Side-chain changes in an antibody against a Rotaria YopX domain protein

A glutamate flanked by leucines along one strand marked the site on this target, a YopX protein domain-containing protein from Rotaria, of which the sequence shown may be a single domain. The binder was an antibody Fv, with heavy (HC) and light (LC) chains each numbered sequentially. All structures and binding effects here were computed, and however plausible, they remain unmeasured predictions.

Target sequence: MTINRSWLDGVWHGWGHTSFTWPIQLTVDSRTNSYILDYVGLGGKSRLERLEELDQEVYFREHLIEGENFSDQDLFIIYKIDENRLEFIAFDDKNLSISTNNVIGTGIMVKEINN

Starting antibody: VH: QVQLQESGPGLVKPSETLSLTCTVSGGSLLVITHSWGWIRQPPGKGLEWIGSIDYSGTTNYNPSLKSRVTISVDTSKNQFSLKMNSMTAADTAVYYCARILLGVSRDLRKPPRTFVLYWGQGTLVTVSS VL: QSALTQPPSVSGAPGQRVAISCTGSSANIGAGNAVHWYQQLPRTAPKLLIYGNDIRRSGVPDRFSGSQSGTSASLVITGLQPEDEADYFCQSLDSSTNSLVFGTGTKVTVL

A model of the two together, with the target as the first chain:
Amino acid sequence: MTINRSWLDGVWHGWGHTSFTWPIQLTVDSRTNSYILDYVGLGGKSRLERLEELDQEVYFREHLIEGENFSDQDLFIIYKIDENRLEFIAFDDKNLSISTNNVIGTGIMVKEINN
Amino acid sequence: QVQLQESGPGLVKPSETLSLTCTVSGGSLLVITHSWGWIRQPPGKGLEWIGSIDYSGTTNYNPSLKSRVTISVDTSKNQFSLKMNSMTAADTAVYYCARILLGVSRDLRKPPRTFVLYWGQGTLVTVSS
Amino acid sequence: QSALTQPPSVSGAPGQRVAISCTGSSANIGAGNAVHWYQQLPRTAPKLLIYGNDIRRSGVPDRFSGSQSGTSASLVITGLQPEDEADYFCQSLDSSTNSLVFGTGTKVTVL
Repeated sequence: MTINRSWLDGVWHGWGHTSFTWPIQLTVDSRTNSYILDYVGLGGKSRLERLEELDQEVYFREHLIEGENFSDQDLFIIYKIDENRLEFIAFDDKNLSISTNNVIGTGIMVKEINN
Repeated sequence: QVQLQESGPGLVKPSETLSLTCTVSGGSLLVITHSWGWIRQPPGKGLEWIGSIDYSGTTNYNPSLKSRVTISVDTSKNQFSLKMNSMTAADTAVYYCARILLGVSRDLRKPPRTFVLYWGQGTLVTVSS
Repeated sequence: QSALTQPPSVSGAPGQRVAISCTGSSANIGAGNAVHWYQQLPRTAPKLLIYGNDIRRSGVPDRFSGSQSGTSASLVITGLQPEDEADYFCQSLDSSTNSLVFGTGTKVTVL
């Protein structure tokens, strides 16, 4: 039995936006279930717990592991745009609902090219 | 990979209560993005939504069945259950449990997408004296 | 509770194109709710084929495609193969009852 790696595997760089823009790096190794979101230069780091993976989207719960004054337990949804581009939406999970009123950020990421 | 397995009696007498349990493996029940449901299919016929329960315990039932259906969750066993009262021959069907995604469109102007992501194998329930 | 309307059956020879319509109302597809499609092989549970109108599940051949317009949706199979012989169901959300609503089902026969 061969287990293929997720389309999300690799290192991704991007930005999210709320009332301001915040840089991020996502590092994914799906075989070890490792999904690390780094808020580059801001001191925050989170582990993403995979809730459901579909063909073009993955649903995560964000668990803050480093930093203060960062959100914890947010719903973080990543959409595949193509092999090298992602979009995402983050929701405030504290209200226990998925609605446009709970969106706390949106953003994009591009895949790091290794040479 | 999430798997769903129905269990319960295959034969129920008229007027009695059906009790089915769905055991979930490979995933947790308490997930904000999912609800858990029951769908039935009479032999040779189409699919009928029975109802669902979300992670907060909120239920949503088919209005035509609502008066006799109860769906519940047992998180300690990673199971959810269907009770249906006052069974008749018309209730003979294959009963499926379901993991339902409460999906979010990438375009936030579009409504949410709600669909059955995983189905159980189904269990035939026959109502007969 | 209303169902989405599908033709009872469609047929085609291997390699041909078949289309399955799914007609709803202003309370479901016409309310902007997406349409999802399930394939049910004989004596098996349904499985998700297409979600969100047009997104194929992993492992579903690209000869399957979905679309939606107005109060209706369509599943198209091009290059029909013998293994495509199955029952196909559409599904949407009915906003008036907040319930999942399934289509009446279409048997695809490969000649």

That glutamate, target Glu52, began with a salt bridge to HC Arg99 and a hydrogen bond to HC His34. CDR-H3 reached across the target's strands, laying HC Val104 against Ile77 and Phe91 and pairing HC Arg106 with Glu87 and HC Arg113 with Glu57. Each step was compared with the running best, initially this starting antibody.

Step 1, HC Leu102Ile + LC Ser58Val, left predicted affinity about the same. In CDR-H3, either isomer only grazed target Ile98. In CDR-L2, position 58 held target Asp55 through a backbone hydrogen bond, which valine could make just as serine did. Neither mutation was kept.

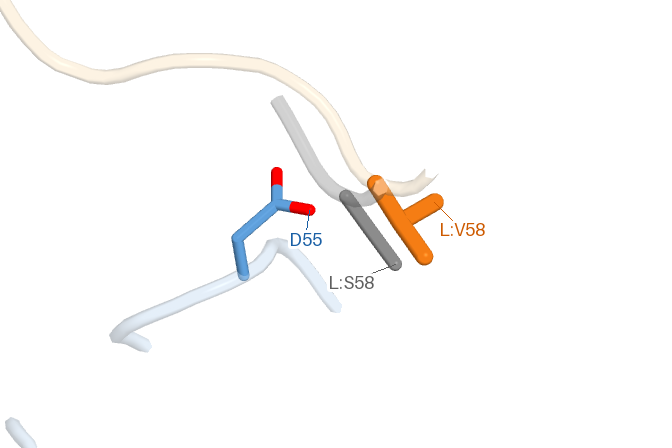
LC Ser58Val is shown beside target Asp55, with the old side chain gray, the new one orange and target residues blue. Dashes in these pictures mark polar contacts in a single prediction; a bond that most other predictions lack is treated as absent in the text.

In step 2, HC Arg113Ile was expected to reduce affinity, and it was dropped. Arginine had formed a salt bridge with target Glu57, whereas the variant could not be placed on the target with confidence. Isoleucine is short and uncharged, so losing that pairing was a likely cause.

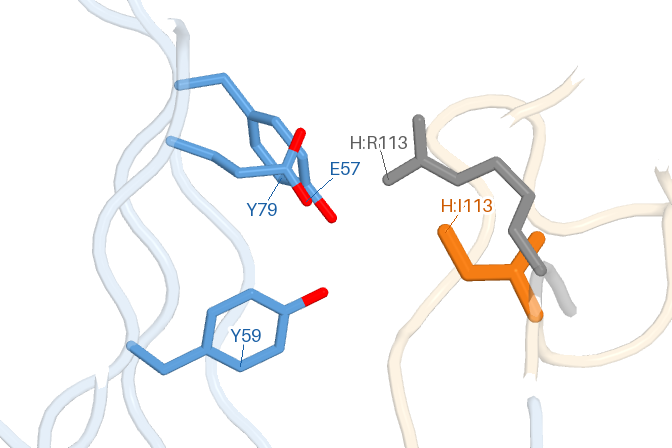
HC Arg113Ile is shown with target Glu57, Tyr59 and Tyr79.

HC Asn60Asp, in step 3, made little difference to the prediction and was not adopted. Neither residue at this CDR-H2 position touched the target consistently, so the added negative charge apparently had little to act on.

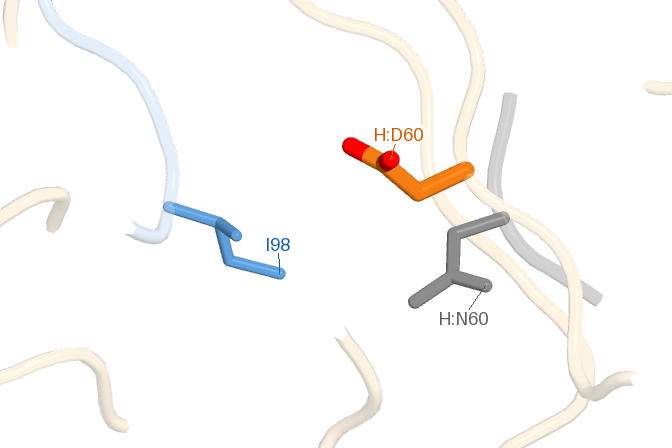
HC Asn60Asp is shown with target Ile98.

Step 4 introduced HC Tyr55His, and predicted affinity held roughly level. The CDR-H2 tyrosine had only brushed target Leu96, while the smaller histidine ring rested against it. Closer contact with this loop residue brought no evident benefit, and tyrosine stayed.

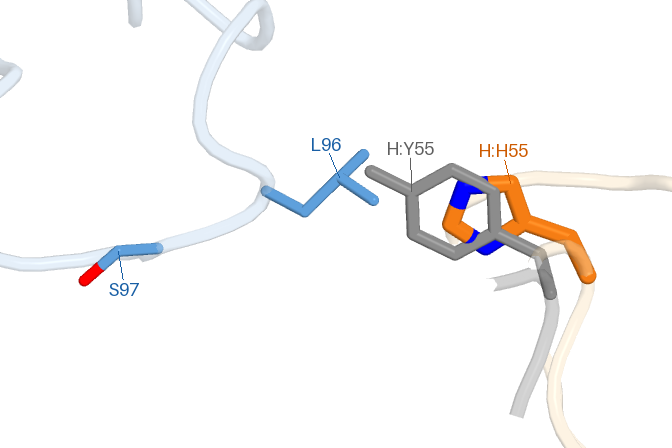
HC Tyr55His is shown with target Leu96 and Ser97.

With HC Tyr55Thr + LC Ser58His in step 5, the modelled interface neither improved nor deteriorated appreciably. Threonine made no lasting target contact, though HC Ile32 picked up target Leu75. LC His58 preserved the backbone bond to target Asp55. Both positions seemed tolerant, and the running best was unchanged.

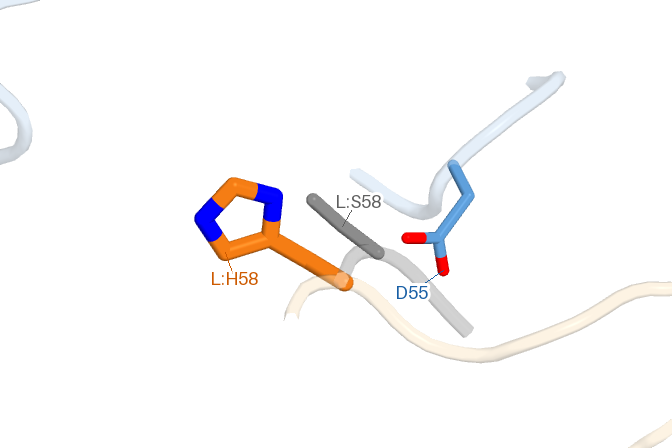
LC Ser58His is shown with target Asp55.

Step 6, HC Gly103Lys + HC Tyr118Arg, came out behind in the prediction and was discarded. Both positions lay in CDR-H3. Where glycine had skimmed target Tyr59, lysine lay against target Leu54 and Glu57 and formed a salt bridge with the latter. However, HC Arg113 lost its own bridge to Glu57, so the lysine seemed to replace an interaction rather than add one. HC Arg118 also gave up the tyrosine's faint contact with target Glu52. Either mutation could have been responsible.

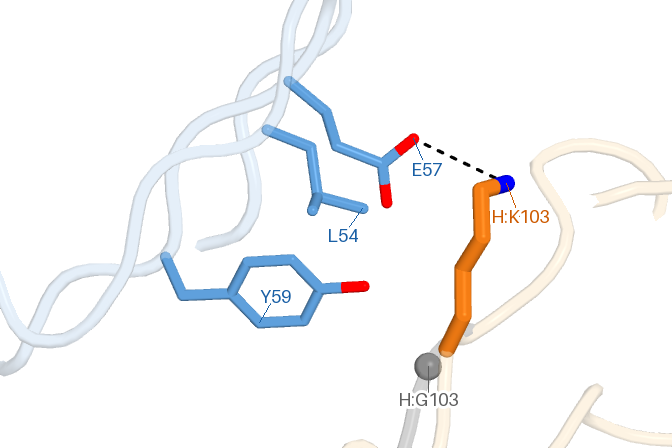
HC Gly103Lys is shown with target Leu54, Glu57 and Tyr59.

For HC Arg99His + HC Arg113Lys in step 7, predicted affinity was essentially unchanged, and the pair was not retained. Lysine maintained the salt bridge to target Glu57, suggesting that a long, positive side chain was what position 113 needed. HC His99 lost both the bridge to target Glu52 and a hydrogen bond to the backbone of target Leu51. The contacts did not explain why this cost so little.

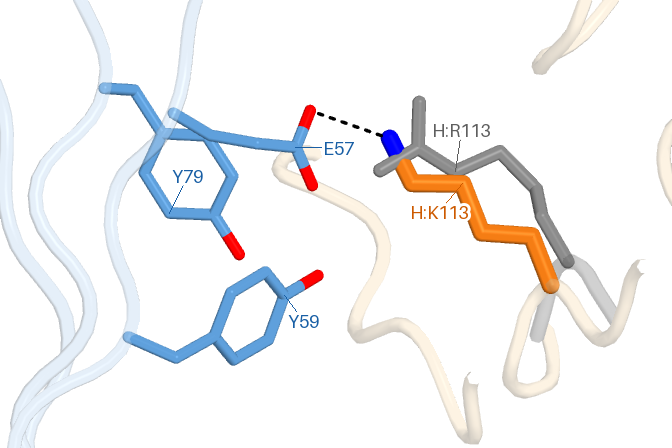
HC Arg113Lys is shown with target Glu57, Tyr59 and Tyr79.

In step 8, HC Arg113Trp + LC Tyr51Leu was predicted to weaken binding greatly and was rejected. No reliable binding arrangement emerged. Tryptophan removed the charge facing target Glu57, while leucine replaced a framework ring that had lain against target Leu54. The result agreed with a need for positive charge at HC position 113, although the LC mutation may have contributed.

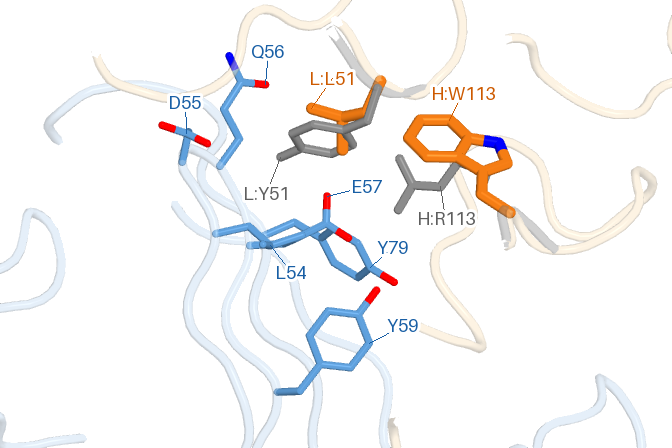
LC Tyr51Leu + HC Arg113Trp is laid onto the earlier design's pose, with target Leu54, Asp55, Gln56, Glu57, Tyr59 and Tyr79.

Predicted affinity was lower after HC Arg106Val in step 9, so arginine remained. It had done two jobs, resting against target Tyr79 and Ile81 while its charged tip paired with target Glu87. Valine still touched Tyr79 and Glu87 but lost Ile81 and the salt bridge. This spot probably required both reach and charge.

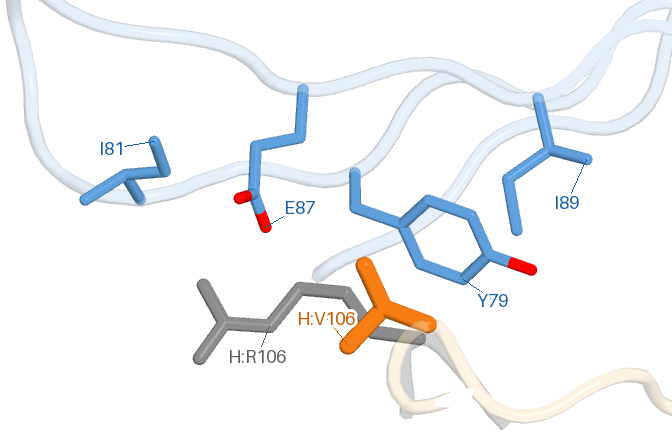
HC Arg106Val is shown with target Tyr79, Ile81, Glu87 and Ile89.

Step 10, HC Ile32Gln + LC Arg56Asn, finished about even in the prediction and was set aside. In CDR-H1, glutamine exchanged the isoleucine's contacts with target Asp93 and Leu96 for contact with target Leu75 and a hydrogen bond to target Arg61, perhaps a fair trade. In CDR-L2, arginine and asparagine alike hardly reached target Asp55.

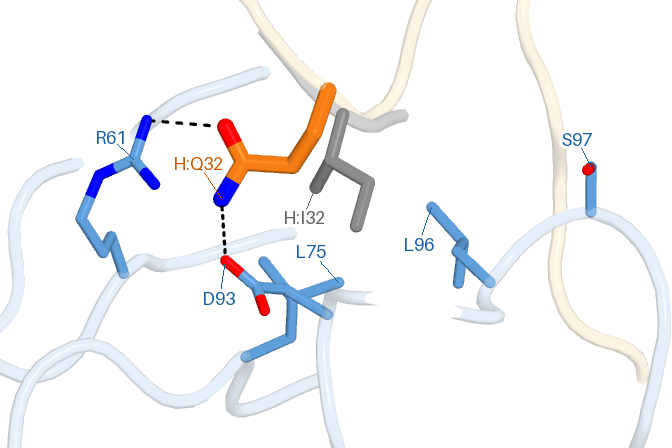
HC Ile32Gln is shown with target Arg61, Leu75, Asp93, Leu96 and Ser97.

HC Pro112Thr, in step 11, was expected to enhance affinity and became the running best. The CDR-H3 proline had made no consistent contact, and threonine only grazed target Ile98 and Ser99. More changed elsewhere: HC Asn60 gained target Ile98, HC Leu102 gained target Leu96, and HC Thr33 shifted from target Leu75 to Leu51. Meanwhile, HC Val31 let go of Leu51 and HC Val104 of Ile98. Proline restricts the backbone, so replacing it may have let the loop settle differently against the target.

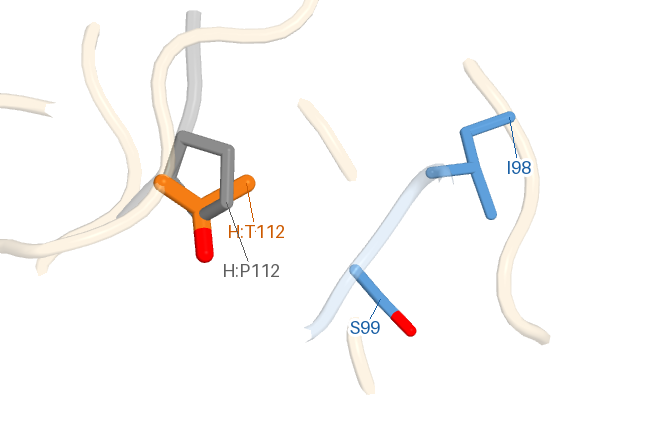
HC Pro112Thr is shown with target Ile98 and Ser99.

In step 12, HC Asp54Leu lowered predicted affinity and was not kept. Both side chains at this CDR-H2 position only brushed target Leu96, so the more hydrophobic one gained little direct contact. HC Thr33 traded target Leu96 for Leu75, and LC Leu100 lost target Ile98, hinting at a looser hold on that target loop.

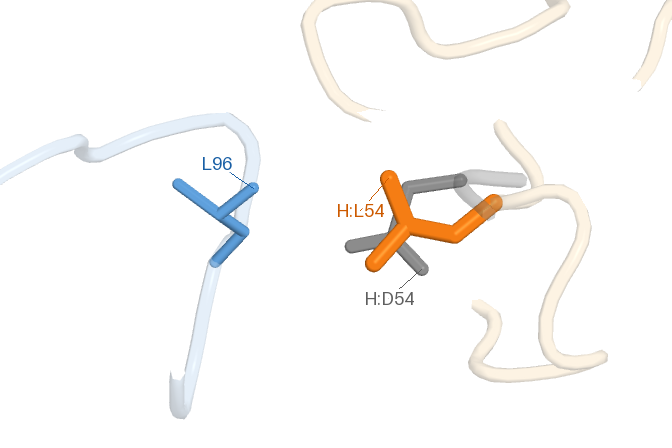
HC Asp54Leu is shown with target Leu96.

With HC Thr33Ile + HC His34Tyr in step 13, the modelled interface improved, and both CDR-H1 mutations joined the running best. Isoleucine kept the threonine's contacts with target Leu51, Tyr59 and Leu96 and added Glu52 and Leu75, as suited a larger nonpolar side chain on a mostly hydrophobic patch. Tyrosine preserved the hydrogen bond to target Glu52 and also bonded to the backbone of target Leu51, probably thanks to its longer reach. HC Val31 regained Leu51, while HC Leu101 lost Glu52. The two mutations' contributions could not be separated.

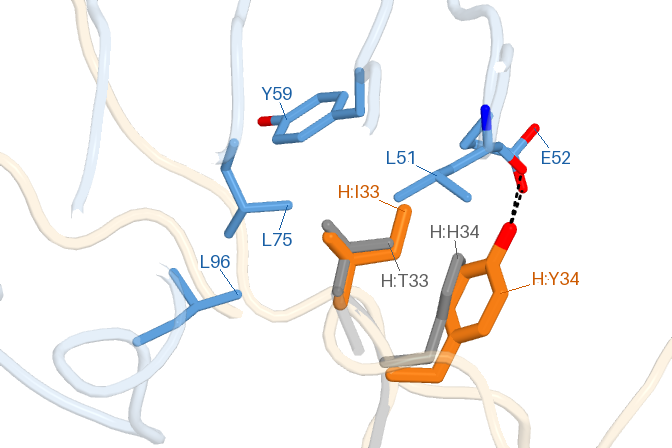
HC Thr33Ile + HC His34Tyr is shown with target Leu51, Glu52, Tyr59, Leu75 and Leu96.

Step 14, HC Asp54Leu + HC Asn60Asp, came out ahead in the prediction, and both were carried forward. Leucine lightly touched target Leu96, which the aspartate no longer reached, and position 60 stayed against target Ile98. Farther away, HC Thr112 gained a hydrogen bond to target Asn101, HC Arg113 gained one to target Tyr59, and HC Val104 reached target Ile89. Against that, HC Val104 lost its backbone bond to Tyr59, HC Ile33 lost Leu96, and HC Arg106 lost target Ile81.

Alone in earlier designs, Asp54Leu had been unfavorable and Asn60Asp neutral. Together they moved a negative charge within CDR-H2 without changing the total, which may have mattered, as may the mutations adopted in between. Their own contacts offered no clear explanation.

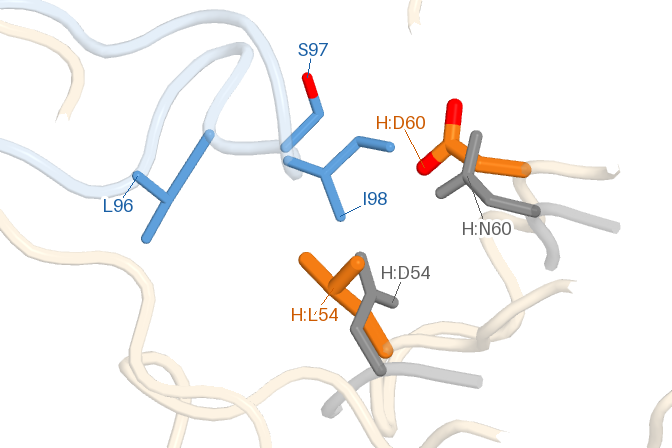
HC Asp54Leu + HC Asn60Asp is shown with target Leu96, Ser97 and Ile98.

In step 15, HC Lys110Phe made predicted affinity much lower and was discarded. Neither side chain at this CDR-H3 position engaged the target steadily. Yet HC Trp49 and HC Asp60 lost target Ile98, and HC Leu102 lost target Leu96, despite gains elsewhere on target Leu54, Tyr59 and Leu96. Swapping a charged residue for an aromatic one may have altered how the loop sat, but that explanation was indirect.

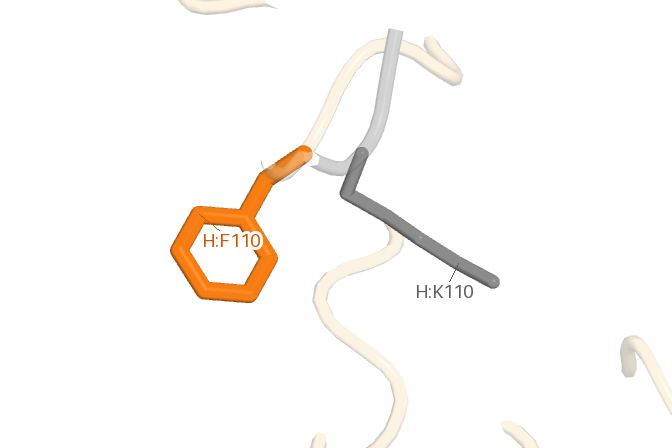
HC Lys110Phe is shown with the old binder laid onto the new pose, and no target residue is close enough to be drawn.

The best design overall was that of step 14, carrying HC Thr33Ile + His34Tyr + Asp54Leu + Asn60Asp + Pro112Thr and an unchanged LC. Its predicted affinity was far higher than the starting antibody's, and its interface was modelled with confidence.

Final antibody: VH: QVQLQESGPGLVKPSETLSLTCTVSGGSLLVIIYSWGWIRQPPGKGLEWIGSILYSGTTDYNPSLKSRVTISVDTSKNQFSLKMNSMTAADTAVYYCARILLGVSRDLRKPTRTFVLYWGQGTLVTVSS VL: QSALTQPPSVSGAPGQRVAISCTGSSANIGAGNAVHWYQQLPRTAPKLLIYGNDIRRSGVPDRFSGSQSGTSASLVITGLQPEDEADYFCQSLDSSTNSLVFGTGTKVTVL

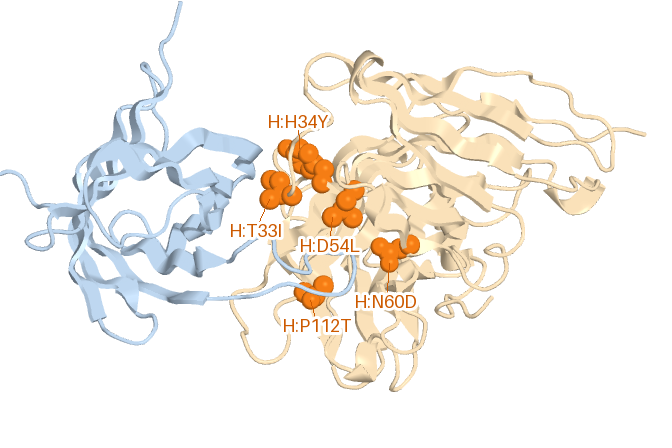
The whole final complex is shown with the target pale blue, the binder pale orange and side chains that differ from the start as orange spheres.

For this target, the predictions favored long, positive side chains facing its acidic residues: arginine or lysine at HC 113 for Glu57, and arginine at HC 106 for Glu87. In CDR-H1 they favored the pairing of a nonpolar HC Ile33, covering target Leu51, Tyr59 and Leu75, with HC Tyr34, hydrogen bonding to Glu52. HC Val104 and Leu108 supplied hydrophobic contact with the strands around target Ile89, though neither was varied. Along the target loop from Leu96 to Asn101, the preferred design had threonine in place of proline at HC 112, with HC Leu54 and Asp60 as a pair.

The predictions argued against hydrophobic replacements for HC Arg106, Arg113 or Lys110, even though the lysine made no steady contact. They also gave no support to adding a rival positive charge near target Glu57, or to changing the side chain at LC 58, which met the target through its backbone.